Mutations in an antibody Fv against a Bacillaceae XRE family transcriptional regulator

Target sequence: MNTKLNTWIQKHNLDLQWFQEASKFPSYQVQKLLDDPQYKPDGTTMRIVLSIVKKKEDTAKLSDFWDV

Starting Fv: VH: EVQLVQSGAEVKKPGESLKISCKGSGYTFTDYELGWVRQMPGKGLEWMGIIWIEYSYTRYSPSFQGQVTISADKSITTAYLQWSSLKASDTAMYYCARYGFTPPPGFDHWGQGTLVTVSS VL: DIVMTQTPLSSPVTLGQPASISCRSSQSLLLNKEITSLYWLQQRPGQPPRLLIYEASNRFSGVPDRFSGSGAGTDFTLKISRVEAEDVGVYYCMQDYRDPATFGGGTKVEIK

In silico complex, binder last:
Amino acid sequence: MNTKLNTWIQKHNLDLQWFQEASKFPSYQVQKLLDDPQYKPDGTTMRIVLSIVKKKEDTAKLSDFWDV
Amino acid sequence: EVQLVQSGAEVKKPGESLKISCKGSGYTFTDYELGWVRQMPGKGLEWMGIIWIEYSYTRYSPSFQGQVTISADKSITTAYLQWSSLKASDTAMYYCARYGFTPPPGFDHWGQGTLVTVSS
Amino acid sequence: DIVMTQTPLSSPVTLGQPASISCRSSQSLLLNKEITSLYWLQQRPGQPPRLLIYEASNRFSGVPDRFSGSGAGTDFTLKISRVEAEDVGVYYCMQDYRDPATFGGGTKVEIK
Repeated sequence: MNTKLNTWIQKHNLDLQWFQEASKFPSYQVQKLLDDPQYKPDGTTMRIVLSIVKKKEDTAKLSDFWDV
Repeated sequence: EVQLVQSGAEVKKPGESLKISCKGSGYTFTDYELGWVRQMPGKGLEWMGIIWIEYSYTRYSPSFQGQVTISADKSITTAYLQWSSLKASDTAMYYCARYGFTPPPGFDHWGQGTLVTVSS
Repeated sequence: DIVMTQTPLSSPVTLGQPASISCRSSQSLLLNKEITSLYWLQQRPGQPPRLLIYEASNRFSGVPDRFSGSGAGTDFTLKISRVEAEDVGVYYCMQDYRDPATFGGGTKVEIK
């Protein structure tokens, strides 16, 4: 199943490799972020993801990716 | 300049309620998180919890979950820490601190502290 | 919860001499390939804490270069190359790798 983050990545013509390189997270974390809609990461992980996404879409918000 | 100004010292009795405040200025209040840190007399620092202001999204330390309420009022750029029923063991200094979004991350600005004394 | 253990508890230091403070975490604080979620704070007597070091080794704005942070994984060190009178206070390490954020017990630096 796709997460909102995974959908966002695809809509911006980006891929798994881009996210792995940009985030530098270990593979198990990347898998949860992209493929597990029930995964709710810690606040520090959310901060890093948002900072990466804002480099591509500066108006991005936390609520675009997680129910907050 | 960034400032966090906390409400004044409180002297309370066990069982009373209390709400202390932290007013932020000199920055866009909703762009940052705001945390509360307890320091019991002569002791170290304890993270109580944090609020992502824009979303009113609050996370608590398990030690403080259900013991306090963290909230904010965006219209007056103020965050709150609240007890419904104080205990003598709540006697401590309470700091608010702004969490900087990356870069640089971390508690980059701190309030002056609010001393809360709870005694019979 | 991640336990942060600081040593020593007290570090009396002759003015102008170095001080070294150790912090050990109960698990790795390496968040990703580049970022370690380890911070150092200073609390001078009667004052709130202030940020000294973020992400293990980066000095925060306005922090003198006599302060340096190092370490990786679970073992971290704050060094003060030449202790000055204004450096008296308590130093805390902090992790923000996982909720709840936790602090070390503190290290008191004092002159003499």

The modelled site on the regulator comprised the helical stretch around R47, loop residues K24, F25, K40 and D42, and a patch formed by K61, L62 and V68. Numbering ran sequentially along each chain, without an antibody scheme. All structures and binding outcomes were computed, and none was measured. Each step began from the parent sequence, meaning the best design up to that point.

Step 1. Light-chain N32->S changed a CDR-L1 residue that hydrogen-bonded to the target S23 backbone and lay against K24 and F25. Once it was introduced, the predicted interaction weakened sharply, and the parent sequence was retained. No reliable pose emerged, but the small serine may have covered this surface less well.

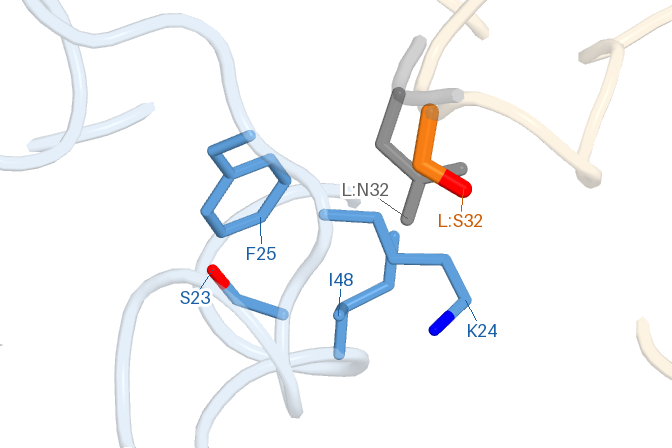
Light-chain N32->S laid onto the parent pose, with the old side chain gray, the new one orange, and target S23, K24, F25 and I48 blue. Throughout, dashed lines are the polar contacts of just the one model drawn; the text counts only contacts that most of the models share.

Step 2. Heavy-chain F101->S / light-chain D99->Q replaced a ring resting on target R47 and an acid close to target D42. The variant was expected to bind more weakly than the parent sequence and was dropped. Its contacts were uncertain. Losing the ring may have outweighed any relief of charge repulsion, though neither mutation was tested alone.

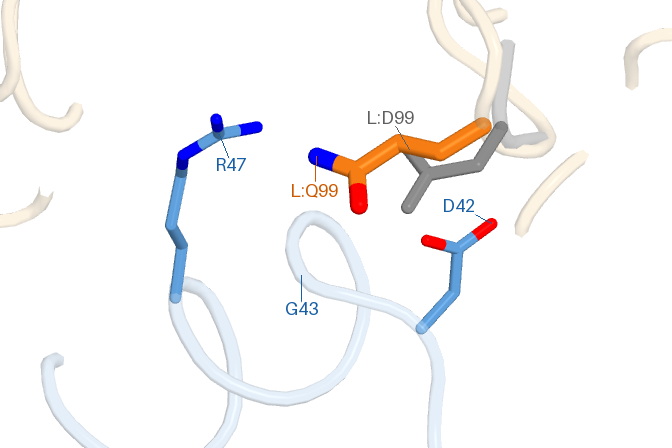
Light-chain D99->Q with target D42, G43 and R47.

Step 3. Light-chain N32->T/K33->P altered the contact with target S23, K24 and F25, along with a lysine that touched K24 and shared a backbone hydrogen bond with it. With this pair applied, predicted binding fell steeply, and the parent sequence stood. The complex could not be modelled confidently. Proline lacks an amide hydrogen and restricts the backbone, so it may have disrupted the pairing.

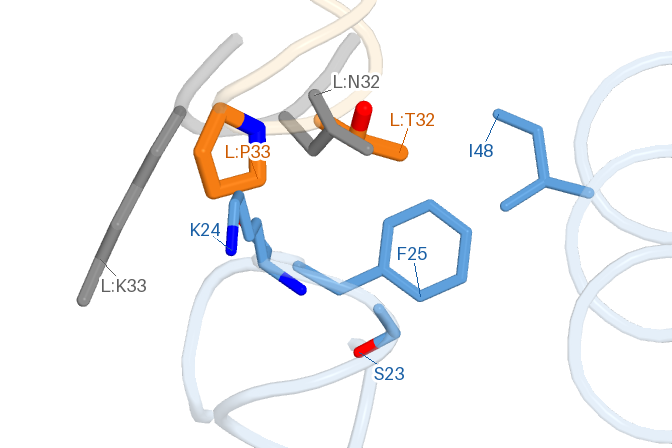
Light-chain N32->T/K33->P laid onto the parent pose beside target S23, K24, F25 and I48.

Step 4. Heavy-chain F101->I / light-chain D99->S again changed the ring on target R47 and the acid near target D42. The mutant was predicted to bind far less avidly than the parent sequence and was discarded. Its placement was unreliable. Branched isoleucine may have been a poor substitute for a flat ring against arginine, but the serine could also have contributed.

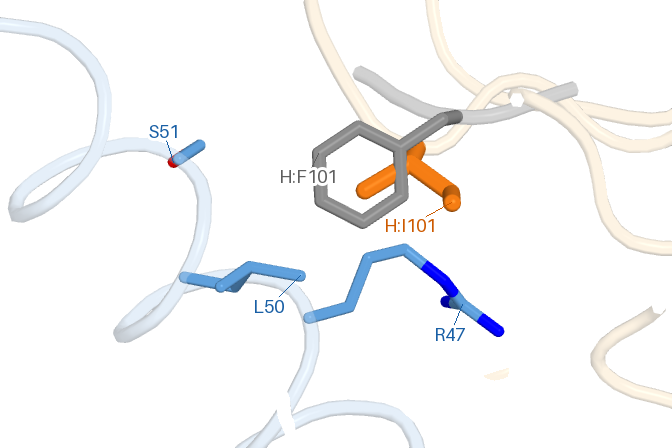
Heavy-chain F101->I with target R47, L50 and S51.

Step 5. Heavy-chain Y99->F / light-chain R98->K changed a tyrosine lying against target R47 and an arginine salt-bridged to target D42. Once both were introduced, the predicted interaction persisted at about the same strength, and the parent sequence was kept. Phenylalanine still met R47, suggesting that the hydroxyl was dispensable, while lysine only grazed D42. Heavy-chain R59 gained contact with target G43, but heavy-chain E54 lost its salt bridge to target K61, and heavy-chain Y57 lost its contacts with target K40.

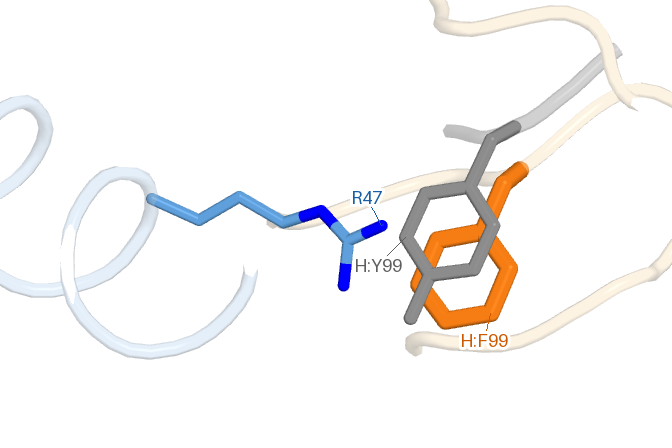
Heavy-chain Y99->F with target R47.

Step 6. Heavy-chain R59->G / light-chain Y97->H replaced a positive charge near target R47 and a tyrosine that skimmed target D42 and T44. Weaker binding was expected than for the parent sequence, and the pair was dropped. No dependable pose was available to explain why. Glycine may have loosened CDR-H2, or the tyrosine may have supported CDR-L3.

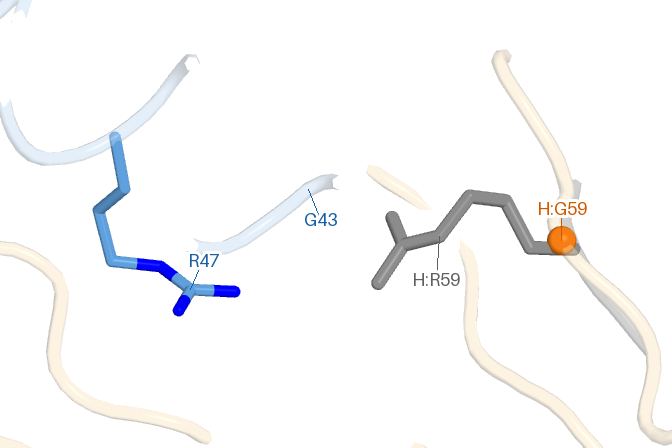
Heavy-chain R59->G with target G43 and R47.

Step 7. Heavy-chain E54->R reversed the charge of a CDR-H2 residue salt-bridged to target K61. When it was applied, computed binding went down sharply, and the parent sequence remained. The new contacts were unresolved, but arginine probably turned an attraction to the lysine into repulsion.

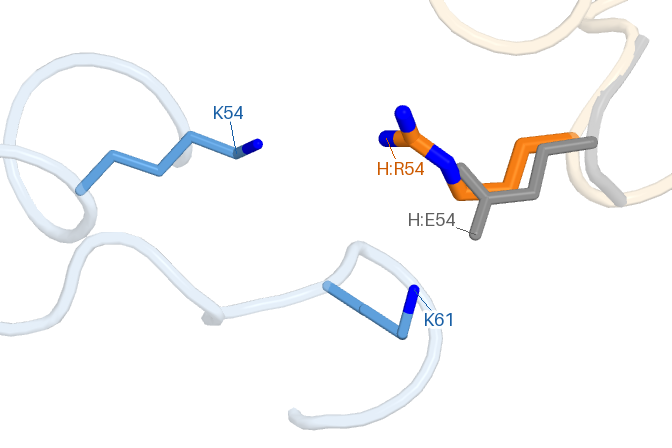
Heavy-chain E54->R laid onto the parent pose beside target K54 and K61.

Step 8. Heavy-chain Y99->F / light-chain D96->L changed a ring against target R47 and a CDR-L3 aspartate that salt-bridged R47 and hydrogen-bonded to target T44. The mutant was predicted to bind much less avidly than the parent sequence and was set aside. It had no trustworthy pose. Since the phenylalanine had been tolerated in step 5, the likelier cause was leucine, whose side chain could make neither polar contact.

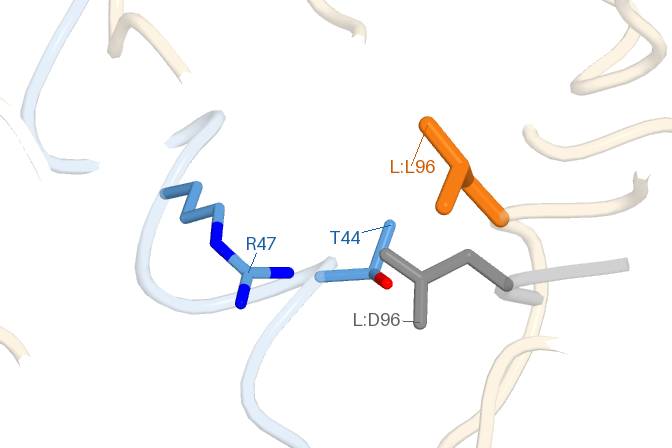
Light-chain D96->L with target T44 and R47.

Step 9. Light-chain N32->T/K33->L changed the two residues running alongside target S23, K24 and F25. Once they were introduced, the modelled interaction weakened greatly, and the parent sequence was retained. Contacts could not be assigned with confidence. Leucine could still form backbone hydrogen bonds, so a nonpolar side chain beside target K24, a cost from threonine, or both may have been responsible.

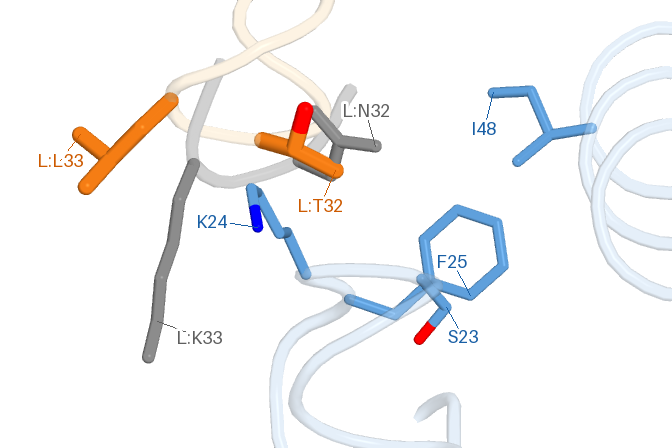
Light-chain N32->T/K33->L laid onto the parent pose beside target S23, K24, F25 and I48.

Step 10. Heavy-chain Y57->D / light-chain I35->N replaced a tyrosine that hydrogen-bonded to target K40 and lay against K40 and V68, plus an isoleucine that brushed target I48. The variant was expected to bind far more weakly than the parent sequence and was discarded. Its pose was uncertain. Both mutations removed nonpolar surface, which any attraction between aspartate and K40 apparently could not offset.

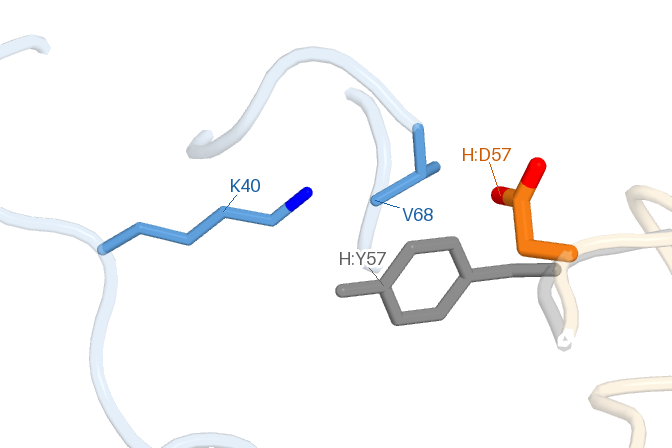
Heavy-chain Y57->D laid onto the parent pose beside target K40 and V68.

Step 11. Light-chain A101->Y enlarged a CDR-L3 residue that had no consistent target contact. With it applied, predicted binding went up, and the variant became the parent sequence. The tyrosine hydrogen-bonded to target R47, probably helping by reaching across a gap that alanine could not span.

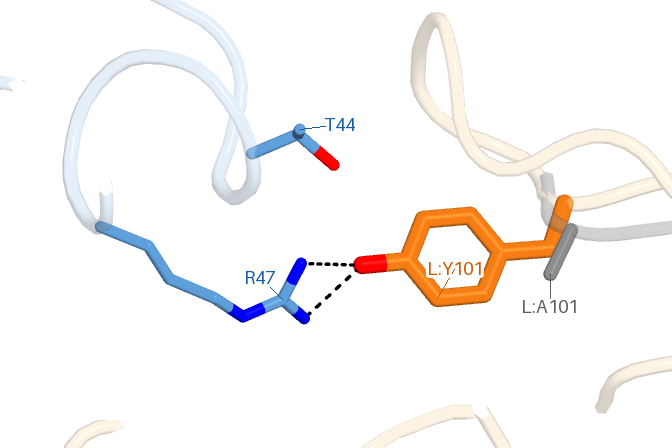
Light-chain A101->Y with target T44 and R47.

Step 12. Heavy-chain T102->Y / light-chain D99->E changed a CDR-H3 residue without a stable target contact and an aspartate that made a backbone hydrogen bond to target D42 despite their like charges. The mutant was predicted to bind far more avidly than the parent sequence and replaced it. Tyrosine only grazed target S51, and glutamate stayed near D42 without the hydrogen bond, which hardly explained the gain. The benefit may have been indirect, since heavy-chain Y57 now met target M46 and heavy-chain F101 met S51. Neither mutation could be credited separately.

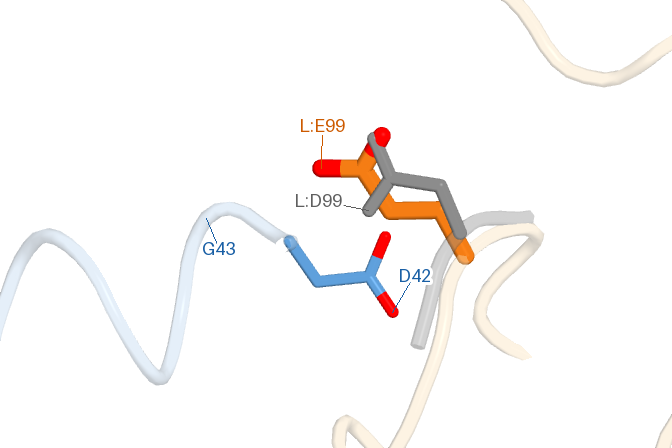
Light-chain D99->E with target D42 and G43.

Step 13. Heavy-chain G100->R replaced a CDR-H3 glycine in marginal contact with target R47. Once it was introduced, the predicted interaction weakened severely, and the mutation was dropped. No convincing pose was found. A bulky, positive side chain may have distorted the loop or repelled R47.

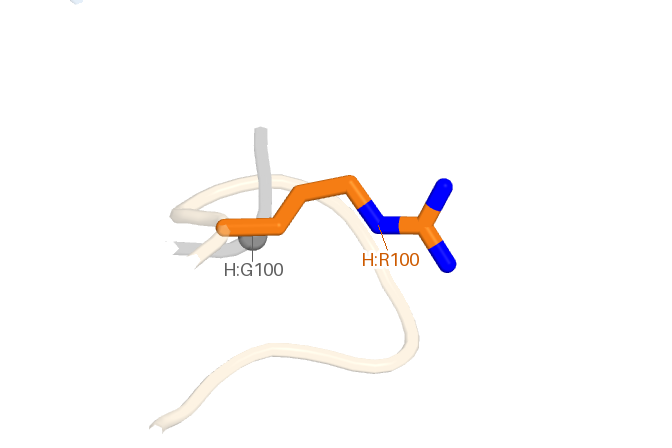
Heavy-chain G100->R, with no target residue close enough to be drawn.

Step 14. Heavy-chain Y99->V exchanged a ring against target R47 for a short, branched side chain. The variant was expected to bind much more weakly than the parent sequence and was not kept. Valine still touched R47, but heavy-chain W52 lost contact with target M46 and L50, and heavy-chain Y55 with target K61. Given the earlier tolerance of phenylalanine, an aromatic ring here probably helped position the surrounding interface.

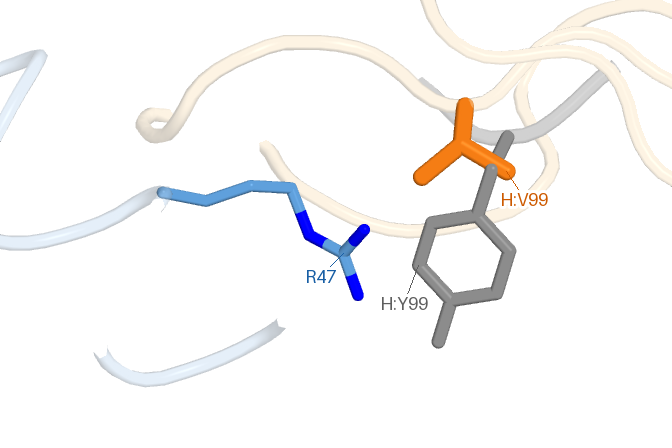
Heavy-chain Y99->V with target R47.

Step 15. Light-chain N32->T/K33->E changed the asparagine contacting target S23, K24 and F25 and the lysine paired with the K24 backbone. When both were applied, predicted binding rose, and the variant became the parent sequence. Threonine kept the packing but lost the S23 hydrogen bond, while glutamate preserved both K24 contacts. Heavy-chain Y102 settled against target S51, and light-chain D96 against target T44. An acid beside K24 plausibly improved the charge match, although no salt bridge appeared. The parent sequence had changed since steps 3 and 9, so those comparisons did not isolate glutamate's effect.

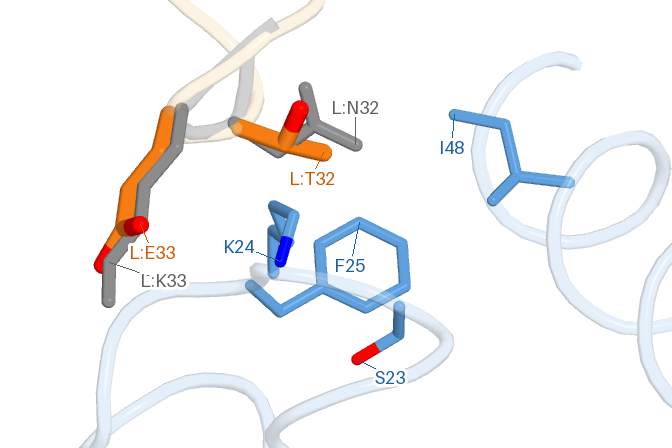
Light-chain N32->T/K33->E with target S23, K24, F25 and I48.

The best design came from step 15 and carried heavy-chain T102->Y with light-chain N32->T/K33->E/D99->E/A101->Y. Its interface was modelled confidently, and its predicted binding was far better than at the start.

Final Fv: VH: EVQLVQSGAEVKKPGESLKISCKGSGYTFTDYELGWVRQMPGKGLEWMGIIWIEYSYTRYSPSFQGQVTISADKSITTAYLQWSSLKASDTAMYYCARYGFYPPPGFDHWGQGTLVTVSS VL: DIVMTQTPLSSPVTLGQPASISCRSSQSLLLTEEITSLYWLQQRPGQPPRLLIYEASNRFSGVPDRFSGSGAGTDFTLKISRVEAEDVGVYYCMQDYREPYTFGGGTKVEIK

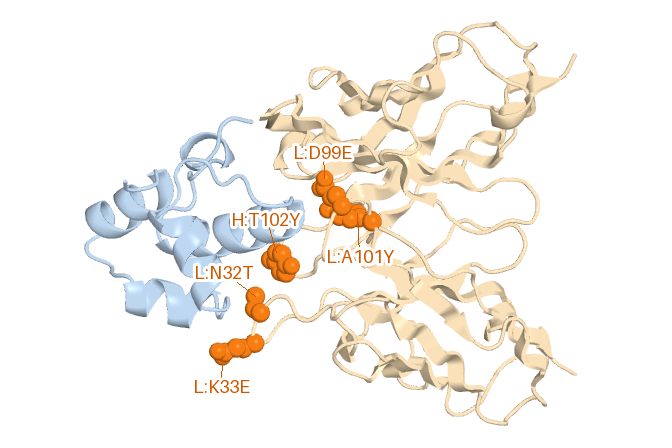
The final complex, with the target pale blue, the binder pale orange, and side chains that differ from the start as orange spheres.

Overall, the predictions favored surrounding target R47 with acids and aromatic rings. Heavy-chain E33 and light-chain D96 supplied salt bridges, light-chain Y101 a hydrogen bond, and heavy-chain W52, Y99, F101 and Y102 the packing. On one flank, they favored an acid at heavy-chain 54 facing target K61, with heavy-chain Y55 and Y57 covering the target surface around L62 and V68. On the other, nonpolar light-chain L31 and I35 covered target I48, while light-chain T32 and E33, favored as a pair, lay along target K24 with the backbone hydrogen bond intact.

The predictions disfavored arginine at heavy-chain 54 or 100, valine at heavy-chain 99 and serine at light-chain 32. Less directly, paired mutations argued against losing the rings at heavy-chain 57 and 101 or the acid at light-chain 96, and against proline or leucine at light-chain 33 beside T32. Removing like charges was no dependable guide, as heavy-chain R59 near target R47 and light-chain E99 near target D42 both remained in the most favored design.